# Nanobody substitutions against a glycerol-3-phosphate O-acyltransferase

The target is glycerol-3-phosphate O-acyltransferase 2 from Scleractinia.

Target sequence, possibly a single domain: MAILDSYQRKAKITTSMLNYLEGVTCNEVTGALYAFPRVHLPQKAIEEAKLNNCTPDEFYCWQMLEATGITPVPGTMFGQKQGTHHFRLTILHSEEKVAAMYDIISRFHKEFMLKYKDEEETEQ

Starting nanobody, numbered sequentially along the chain: QVQLVESGGGLVQAGDSLRLSCAASGRSSNPPGMGWFRQALGKEREFVAVITYSEKVTYYTDSVKGRFTISRDNAKNTVYLQMNSLKPEDTAVYYCARMIILGIDLGIPLLRIHYWGQGTQVTVSS

Folding the sequences together gives this model.
Amino acid sequence: MAILDSYQRKAKITTSMLNYLEGVTCNEVTGALYAFPRVHLPQKAIEEAKLNNCTPDEFYCWQMLEATGITPVPGTMFGQKQGTHHFRLTILHSEEKVAAMYDIISRFHKEFMLKYKDEEETEQ
Amino acid sequence: QVQLVESGGGLVQAGDSLRLSCAASGRSSNPPGMGWFRQALGKEREFVAVITYSEKVTYYTDSVKGRFTISRDNAKNTVYLQMNSLKPEDTAVYYCARMIILGIDLGIPLLRIHYWGQGTQVTVSS
């Protein structure tokens, strides 16, 4: 009972925090150990991924690991729709640690999206 | 092209220590992960240790945990493997590798290997 309630609260925190991020959508997480958000990556990031011989999902997860030490799993490891990009996060931490982790991810994500914002968008 | 050159292998006795080095050359637009693998005679190449460029994450196969330490000097583009308390089962050719570290899933490192070194022999006698 208490374990299921904790997972439900962590799932709600996770869903809310991920859906707040620019270009990220996440289906409601129910009783699972993982969240699997979709991320809409800038074209410049997709191109940089190609230069590094990795998928856009792999590039995003790689950059997160290097910047934060948090270890997502790229969506390409799972059966995702062609043309979409995802990453998987673990919801095994305490409620307090989950919130702190998403603060770190939020800062990373904002910096990532700014770094790879196409110059054509800023010139237009 | 990236070239990886290992050094520091040799013949030692059980209980001894060795330090392997791997110098990397070449260009990359993004900083690489580095790691060590090993291949004993008649066996498949197996993961030993990995370190991120930021050095925030290290990971080891269970059989070397507590005995081996991976480290790196980013100014020299060099990765090291300090091998303490060596056992005969550590006998292998040790390969340096340069890769992207994609994550760690259920204790299994997810690695995209881009380059391998030529290897250095480590032999541990009883």

All structures and effects on binding here are computed, and none is measured by experiment.

## 1. K56R

Binder Lys56, in CDR2, rests against target Ala67 and hydrogen-bonds to its backbone. With K56R, predicted affinity is neither gained nor lost, so the starting design remains the template, the best design so far.

Arginine keeps those contacts, adds a hydrogen bond to the target's Glu66 backbone and extends over Thr68 and Gly69. Either long, basic side chain appears adequate here.

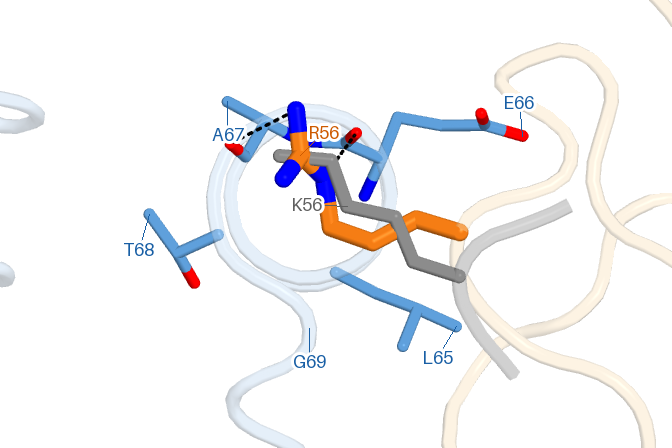
K56R, with the old side chain in gray, the new one in orange and target residues Leu65 to Gly69 in blue. Here and below, any dashes link polar atoms that lie close in one sampled model; the text goes by what most predictions agree on, which may be fewer bonds.

## 2. T52R, Y53N and G103V

In CDR2, binder Thr52 sits against target Leu65 and Glu66, and binder Tyr53 bonds to Glu66 through its own backbone. Gly103, in CDR3, grazes target Leu65, Thr71 and Pro72. The predicted effect on binding is a large reduction, and the template stays.

The candidate has no reliable pose. Arginine may crowd the target helix, or valine may restrict a loop that needs glycine's flexibility, but the substitutions cannot be separated.

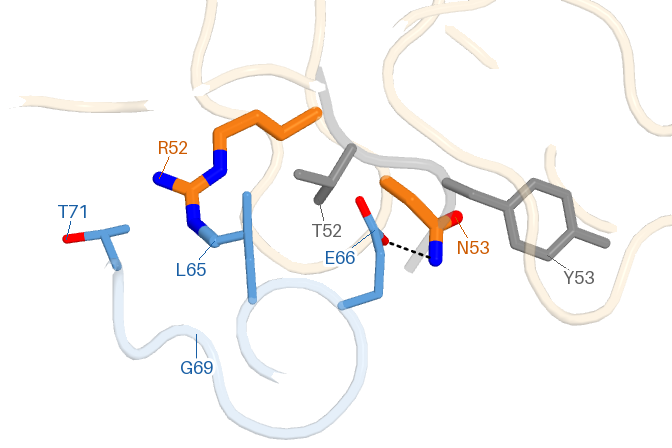
T52R and Y53N with target Leu65, Glu66, Gly69 and Thr71.

## 3. S54R and G103K

Binder Ser54 hydrogen-bonds to both the side chain and backbone of target Glu66, while binder Gly103 makes only glancing contact. The computed verdict is that this pair destabilizes binding, and it is dropped.

The complex cannot be modelled with confidence. Arginine might seem a natural partner for glutamate, but it probably cannot reproduce serine's short-range bonds. Replacing the glycine could also be responsible.

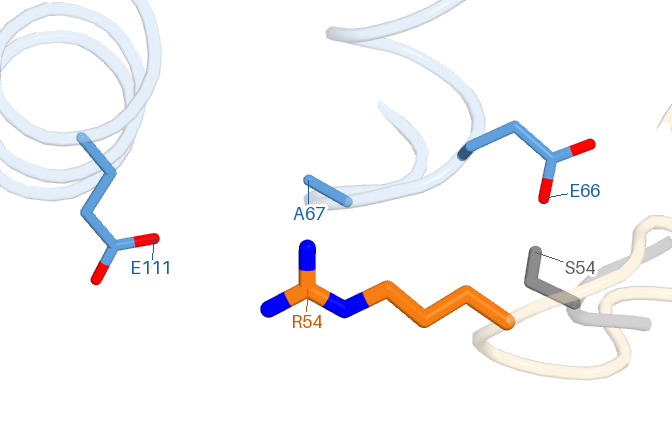
S54R with target Glu66, Ala67 and Glu111.

## 4. R112Y

Binder Arg112, in CDR3, forms a salt bridge with target Glu58 and a hydrogen bond to the backbone of target Asn53. With R112Y, modelled binding deteriorates, so arginine stays.

Tyrosine preserves the hydrogen bond but loses the salt bridge. Since nothing else is substituted, this suggests that a positive charge facing Glu58 matters.

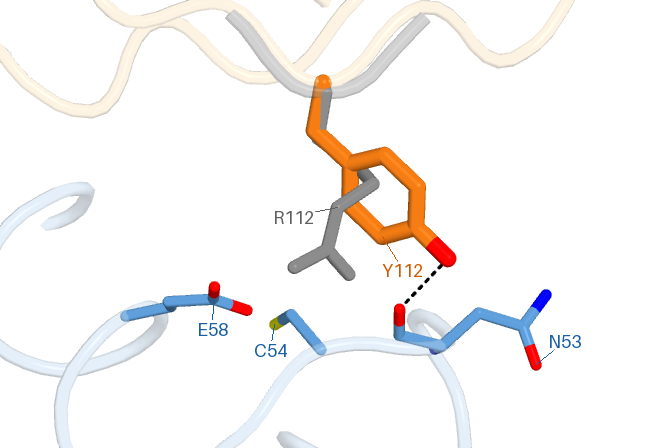
R112Y with target Asn53, Cys54 and Glu58.

## 5. I104V and D105Q

In CDR3, binder Ile104 brushes target Thr71, and binder Asp105 contacts target Val73 while forming a salt bridge with Arg88. These substitutions leave predicted affinity about where it was, and neither is kept.

Valine settles against Thr71, but glutamine only skims Val73 and Arg88, and binder Leu110 loses Val73. Either the salt bridge contributes little from this position or the closer fit at Thr71 offsets its loss.

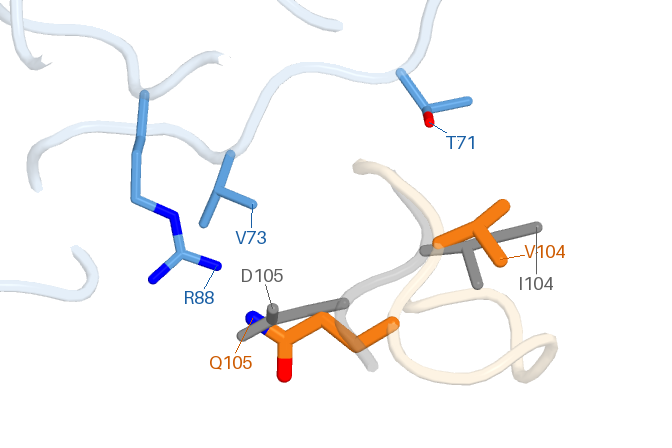
D105Q and I104V with target Thr71, Val73 and Arg88.

## 6. K56S and I100V

Binder Lys56 bonds to the backbone of target Ala67, and binder Ile100, in CDR3, lies against target Cys54 and Trp62. Judged against the template, the computed effect is a reduction in binding, and both residues revert.

No dependable binding pose emerges. Both side chains become shorter, so serine may fall short of the target backbone, or valine may cover less of the tryptophan.

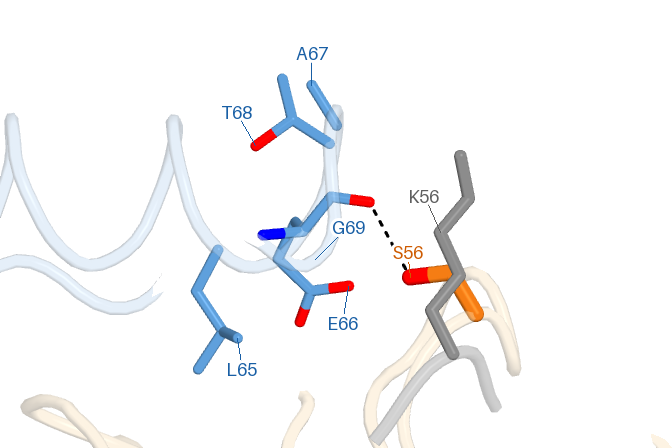
K56S with target Leu65 to Gly69.

## 7. K56F and L110W

Binder Lys56 again gives up its hydrogen-bonding amine near target Ala67, and the other substitution replaces binder Leu110, which touches target Val73 and Met77. The variant is predicted to destabilize binding and is set aside.

Its placement on the target is uncertain. Phenylalanine's side chain cannot donate a hydrogen bond, and tryptophan may be too bulky for the leucine site. Either could explain the loss.

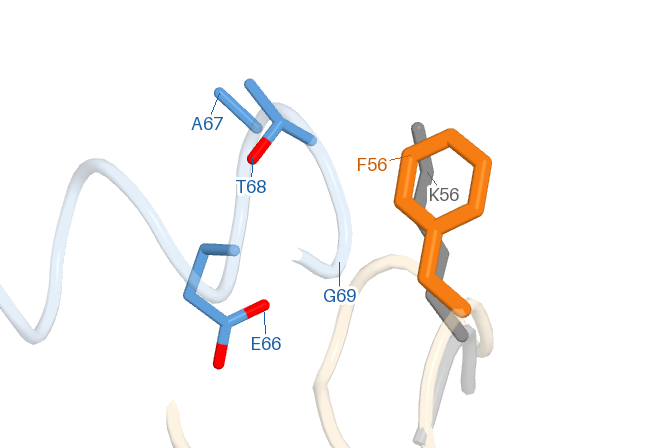
K56F with target Glu66 to Gly69.

## 8. I101V and L110T

Both CDR3 positions make nonpolar contacts, binder Ile101 with target Leu65 and binder Leu110 with target Val73 and Met77. Modelled binding holds steady, and the template is unchanged.

Valine still reaches Leu65, and threonine retains Met77 but not Val73. Binder Lys56 trades its hydrogen bond to target Ala67 for contact with Thr68. Modest trimming seems tolerable at these positions, and that hydrogen bond is apparently dispensable.

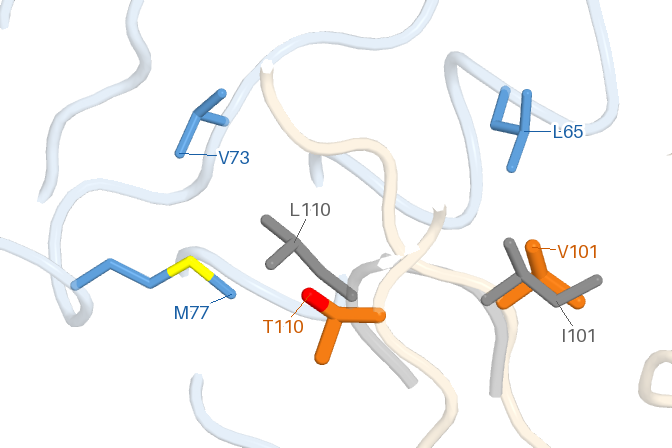
I101V and L110T with target Leu65, Val73 and Met77.

## 9. P31R, D105M and L106E

Binder Pro31, in CDR1, grazes target Trp62. Binder Asp105 touches target Val73 and pairs with Arg88, while binder Leu106 brushes target Tyr34. As a result of these substitutions, predicted affinity is gained, and this candidate becomes the template.

Met105 lies against target Val73 and Phe78, and Glu106 takes over the salt bridge with Arg88. Arg31 only skims target Trp62 and Glu66, and binder Asn30 loses its packing against target Asn52. Moving the acid one position along plausibly frees position 105 for hydrophobic contact while keeping the charge pair, although no substitution is tested alone.

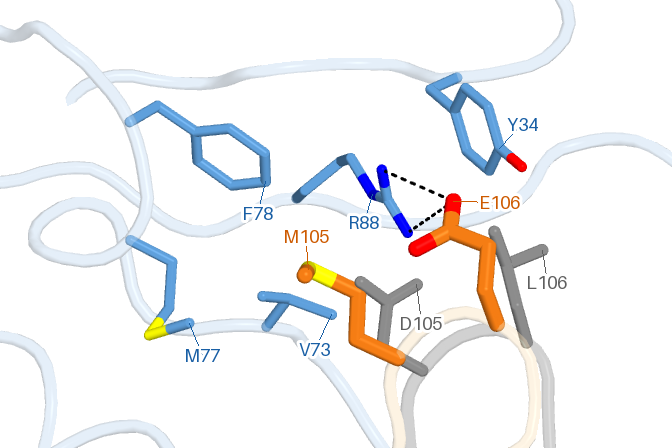
D105M and L106E with target Tyr34, Val73, Met77, Phe78 and Arg88.

## 10. V57S, I100R and L110S

In the new template, binder Val57 meets target Leu65 and Gly69, binder Ile100 meets target Trp62, and binder Leu110 meets target Met77. The expected effect on binding is a steep reduction, and the candidate is discarded.

No convincing pose is found. Polar or charged side chains replace nonpolar ones across CDR2 and CDR3 at once, probably removing too much hydrophobic contact.

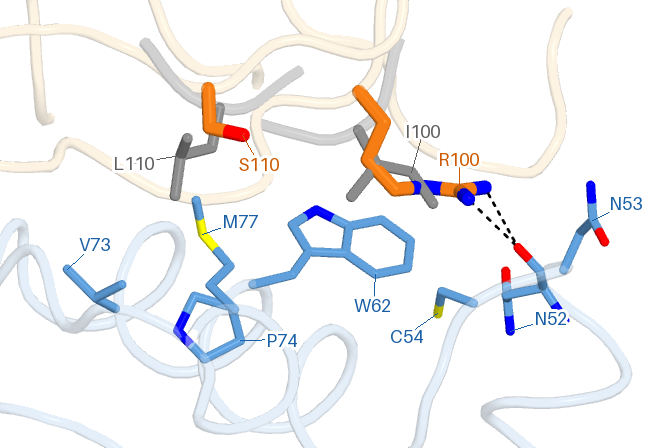
I100R and L110S with target residues including Cys54, Trp62, Val73 and Met77.

## 11. P32Y and R112K

Binder Pro32, in CDR1, has no steady target contact, while binder Arg112 bonds to the target's Asn53 backbone and pairs with Glu58. The computed verdict is stabilizing for binding, and both substitutions enter the template.

Tyr32 rests against target Trp62 and hydrogen-bonds to target Asn52. Lys112 keeps the salt bridge and touches target Cys54 instead of bonding to Asn53, while binder Lys56 loses its bond to target Ala67. The new aromatic contact is a plausible source of the gain, but lysine may contribute.

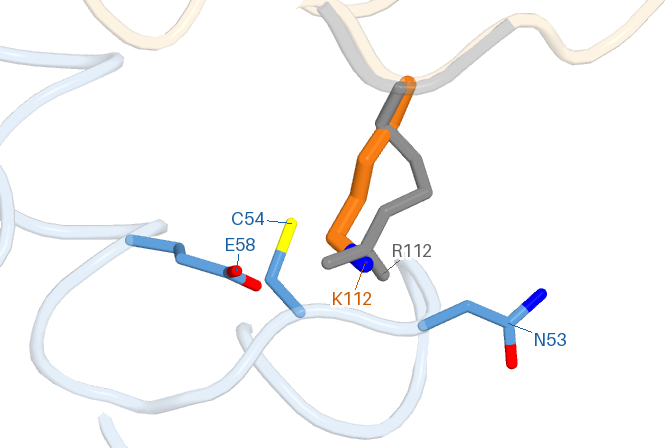
R112K with target Asn53, Cys54 and Glu58.

## 12. R31N and Y32F

Binder Arg31 lightly touches target Trp62 and Glu66, and binder Tyr32 contacts target Trp62 and bonds to Asn52. Predicted binding stays level with the template, which is retained.

Asn31 remains peripheral. Phe32 keeps the Trp62 contact without the hydrogen bond, and binder Lys112 picks up a bond to the target's Asn53 backbone. The ring at position 32 may therefore matter more than its hydroxyl.

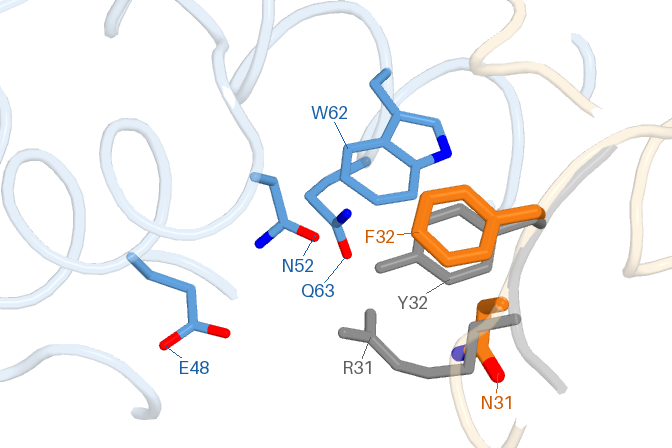
Y32F and R31N with target Glu48, Asn52, Trp62 and Gln63.

## 13. Y53W

Binder Tyr53 hydrogen-bonds to target Glu66 through its main chain. With Y53W, modelled affinity neither rises nor falls appreciably, and tyrosine stays.

Tryptophan makes the same bond, and binder Lys112 loses contact with target Cys54. A main-chain interaction is probably indifferent to which aromatic ring is attached.

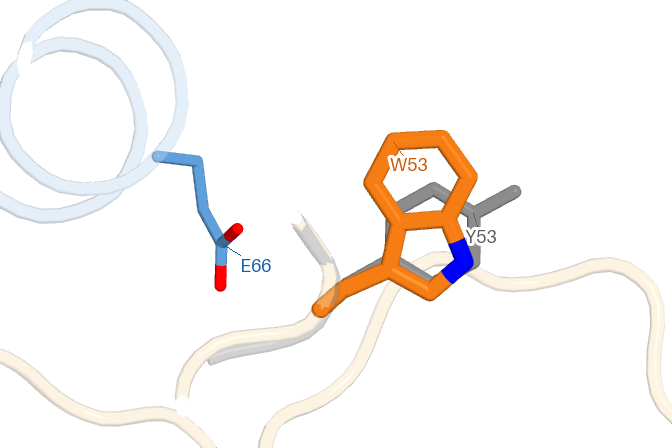
Y53W with target Glu66.

## 14. T52S

Binder Thr52 presses against target Leu65 and Glu66, and serine removes just its methyl group. The predicted effect on binding is an improvement, and T52S joins the template.

Serine itself makes only slight contact with those residues, but its neighbors gain. Binder Val57 reaches target Thr71, and binder Lys56 recovers its bond to the target's Ala67 backbone while leaving Gly69. The smaller side chain may let CDR2 seat better against the end of the helix.

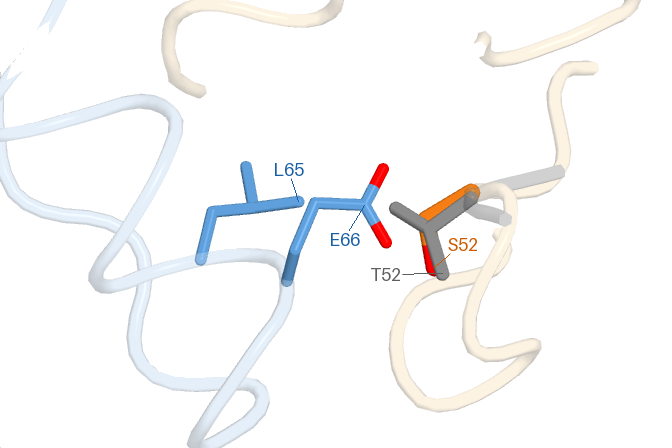
T52S with target Leu65 and Glu66.

## 15. R31K and S52V

Binder Arg31 grazes target Trp62 and Glu66, and binder Ser52 grazes target Leu65 and Glu66. This pair is computed to destabilize binding and is not kept.

Lys31 stays marginal, while Val52 makes fuller contact with Leu65 and Glu66. However, binder Ser54, Lys56 and Val57 lose their packing against target Glu66, Thr68 and Thr71, respectively. Although valine is not tested alone, the pattern fits the idea that a branched side chain here props CDR2 away.

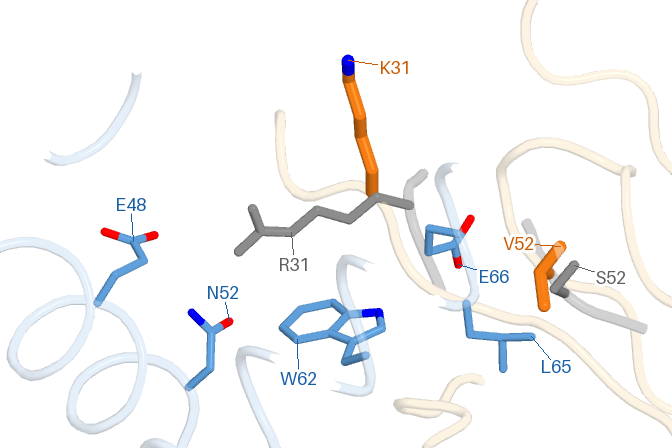
S52V and R31K with target Glu48, Asn52, Trp62, Leu65 and Glu66.

## 16. S52V and S54K

Binder Ser52 sits lightly against target Leu65 and Glu66, and binder Ser54 both nestles against Glu66 and hydrogen-bonds to it. Modelled binding deteriorates sharply, and both serines remain.

The binder has no well-defined position on the target. Lysine may break the close bonds to Glu66, as arginine may have in candidate 3, compounding any crowding from valine.

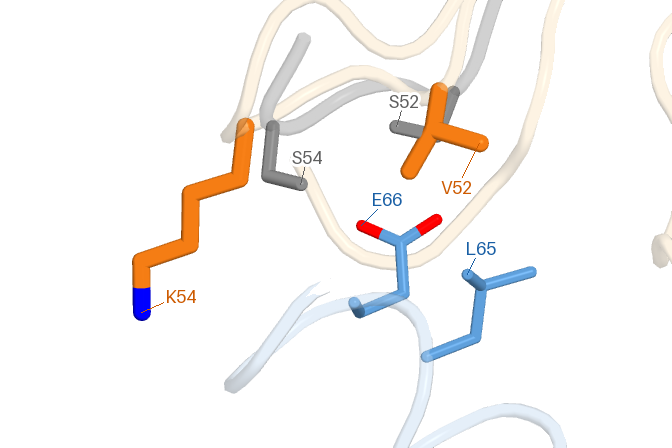
S54K and S52V with target Leu65 and Glu66.

## 17. I100N, I101L and L102I

Binder Ile100, Ile101 and Leu102 contact target Trp62, Leu65 and Glu58, respectively. With these substitutions, predicted affinity is essentially unchanged, and the template stands.

Each new residue keeps its partner. Ile102 also reaches target Trp62 and Pro74, and binder Lys56 regains target Gly69. Even asparagine is accommodated at position 100, so this stretch seems not to demand one exact set of side chains.

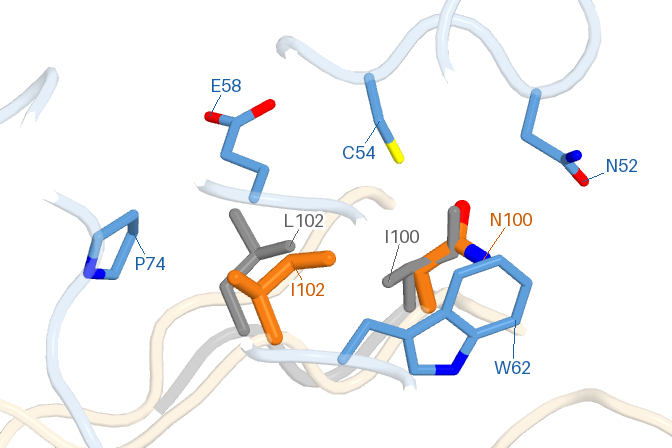
L102I and I100N with target Asn52, Cys54, Glu58, Trp62 and Pro74.

## The final design

Candidate 14 is the best overall, carrying P31R, P32Y, T52S, D105M, L106E and R112K. It is predicted to bind far better than the starting design, with a confidently modelled interface.

Final sequence: QVQLVESGGGLVQAGDSLRLSCAASGRSSNRYGMGWFRQALGKEREFVAVISYSEKVTYYTDSVKGRFTISRDNAKNTVYLQMNSLKPEDTAVYYCARMIILGIMEGIPLLKIHYWGQGTQVTVSS

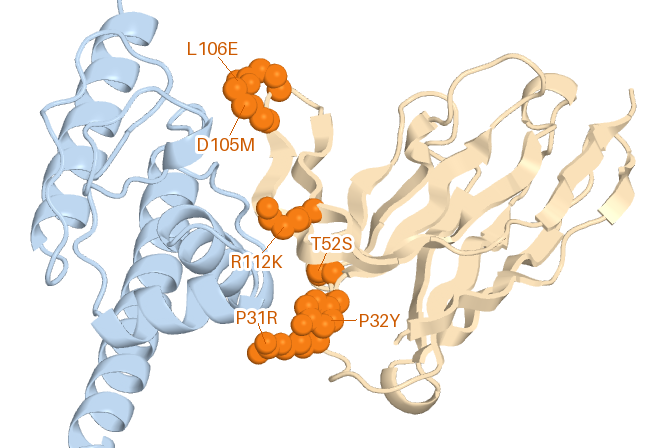
The final complex, with the target in pale blue, the binder in pale orange and side chains that differ from the start as orange spheres.

## What the predictions favor

Along the target helix bearing Leu65 and Glu66, the predictions favor small CDR2 side chains: serine at binder position 52 to leave room, and serine at 54 to hydrogen-bond with Glu66. Binder position 53 accepts tyrosine or tryptophan, lysine or arginine at 56 reaches the target's Ala67 backbone, and Val57 covers target Leu65, Gly69 and Thr71.

The target's nonpolar surface is matched by an aromatic ring at binder position 32 and by Ile100, both against Trp62, along with binder Ile101 against Leu65, Met105 against Val73 and Phe78, and Leu110 against Met77. Similar-sized or slightly smaller residues are often tolerated in CDR3.

Charge pairing calls for a basic residue at binder position 112 facing target Glu58, which binder Leu102 also touches. Glutamate at binder position 106 pairs with target Arg88 and, in the final model, hydrogen-bonds to Tyr34.

The predictions disfavor losing the charge at binder position 112 or enlarging position 52. They also argue against long basic residues at 54, replacing Gly103, serine or phenylalanine at 56, and making several hydrophobic contacts polar together, though these cautions come only from combined substitutions.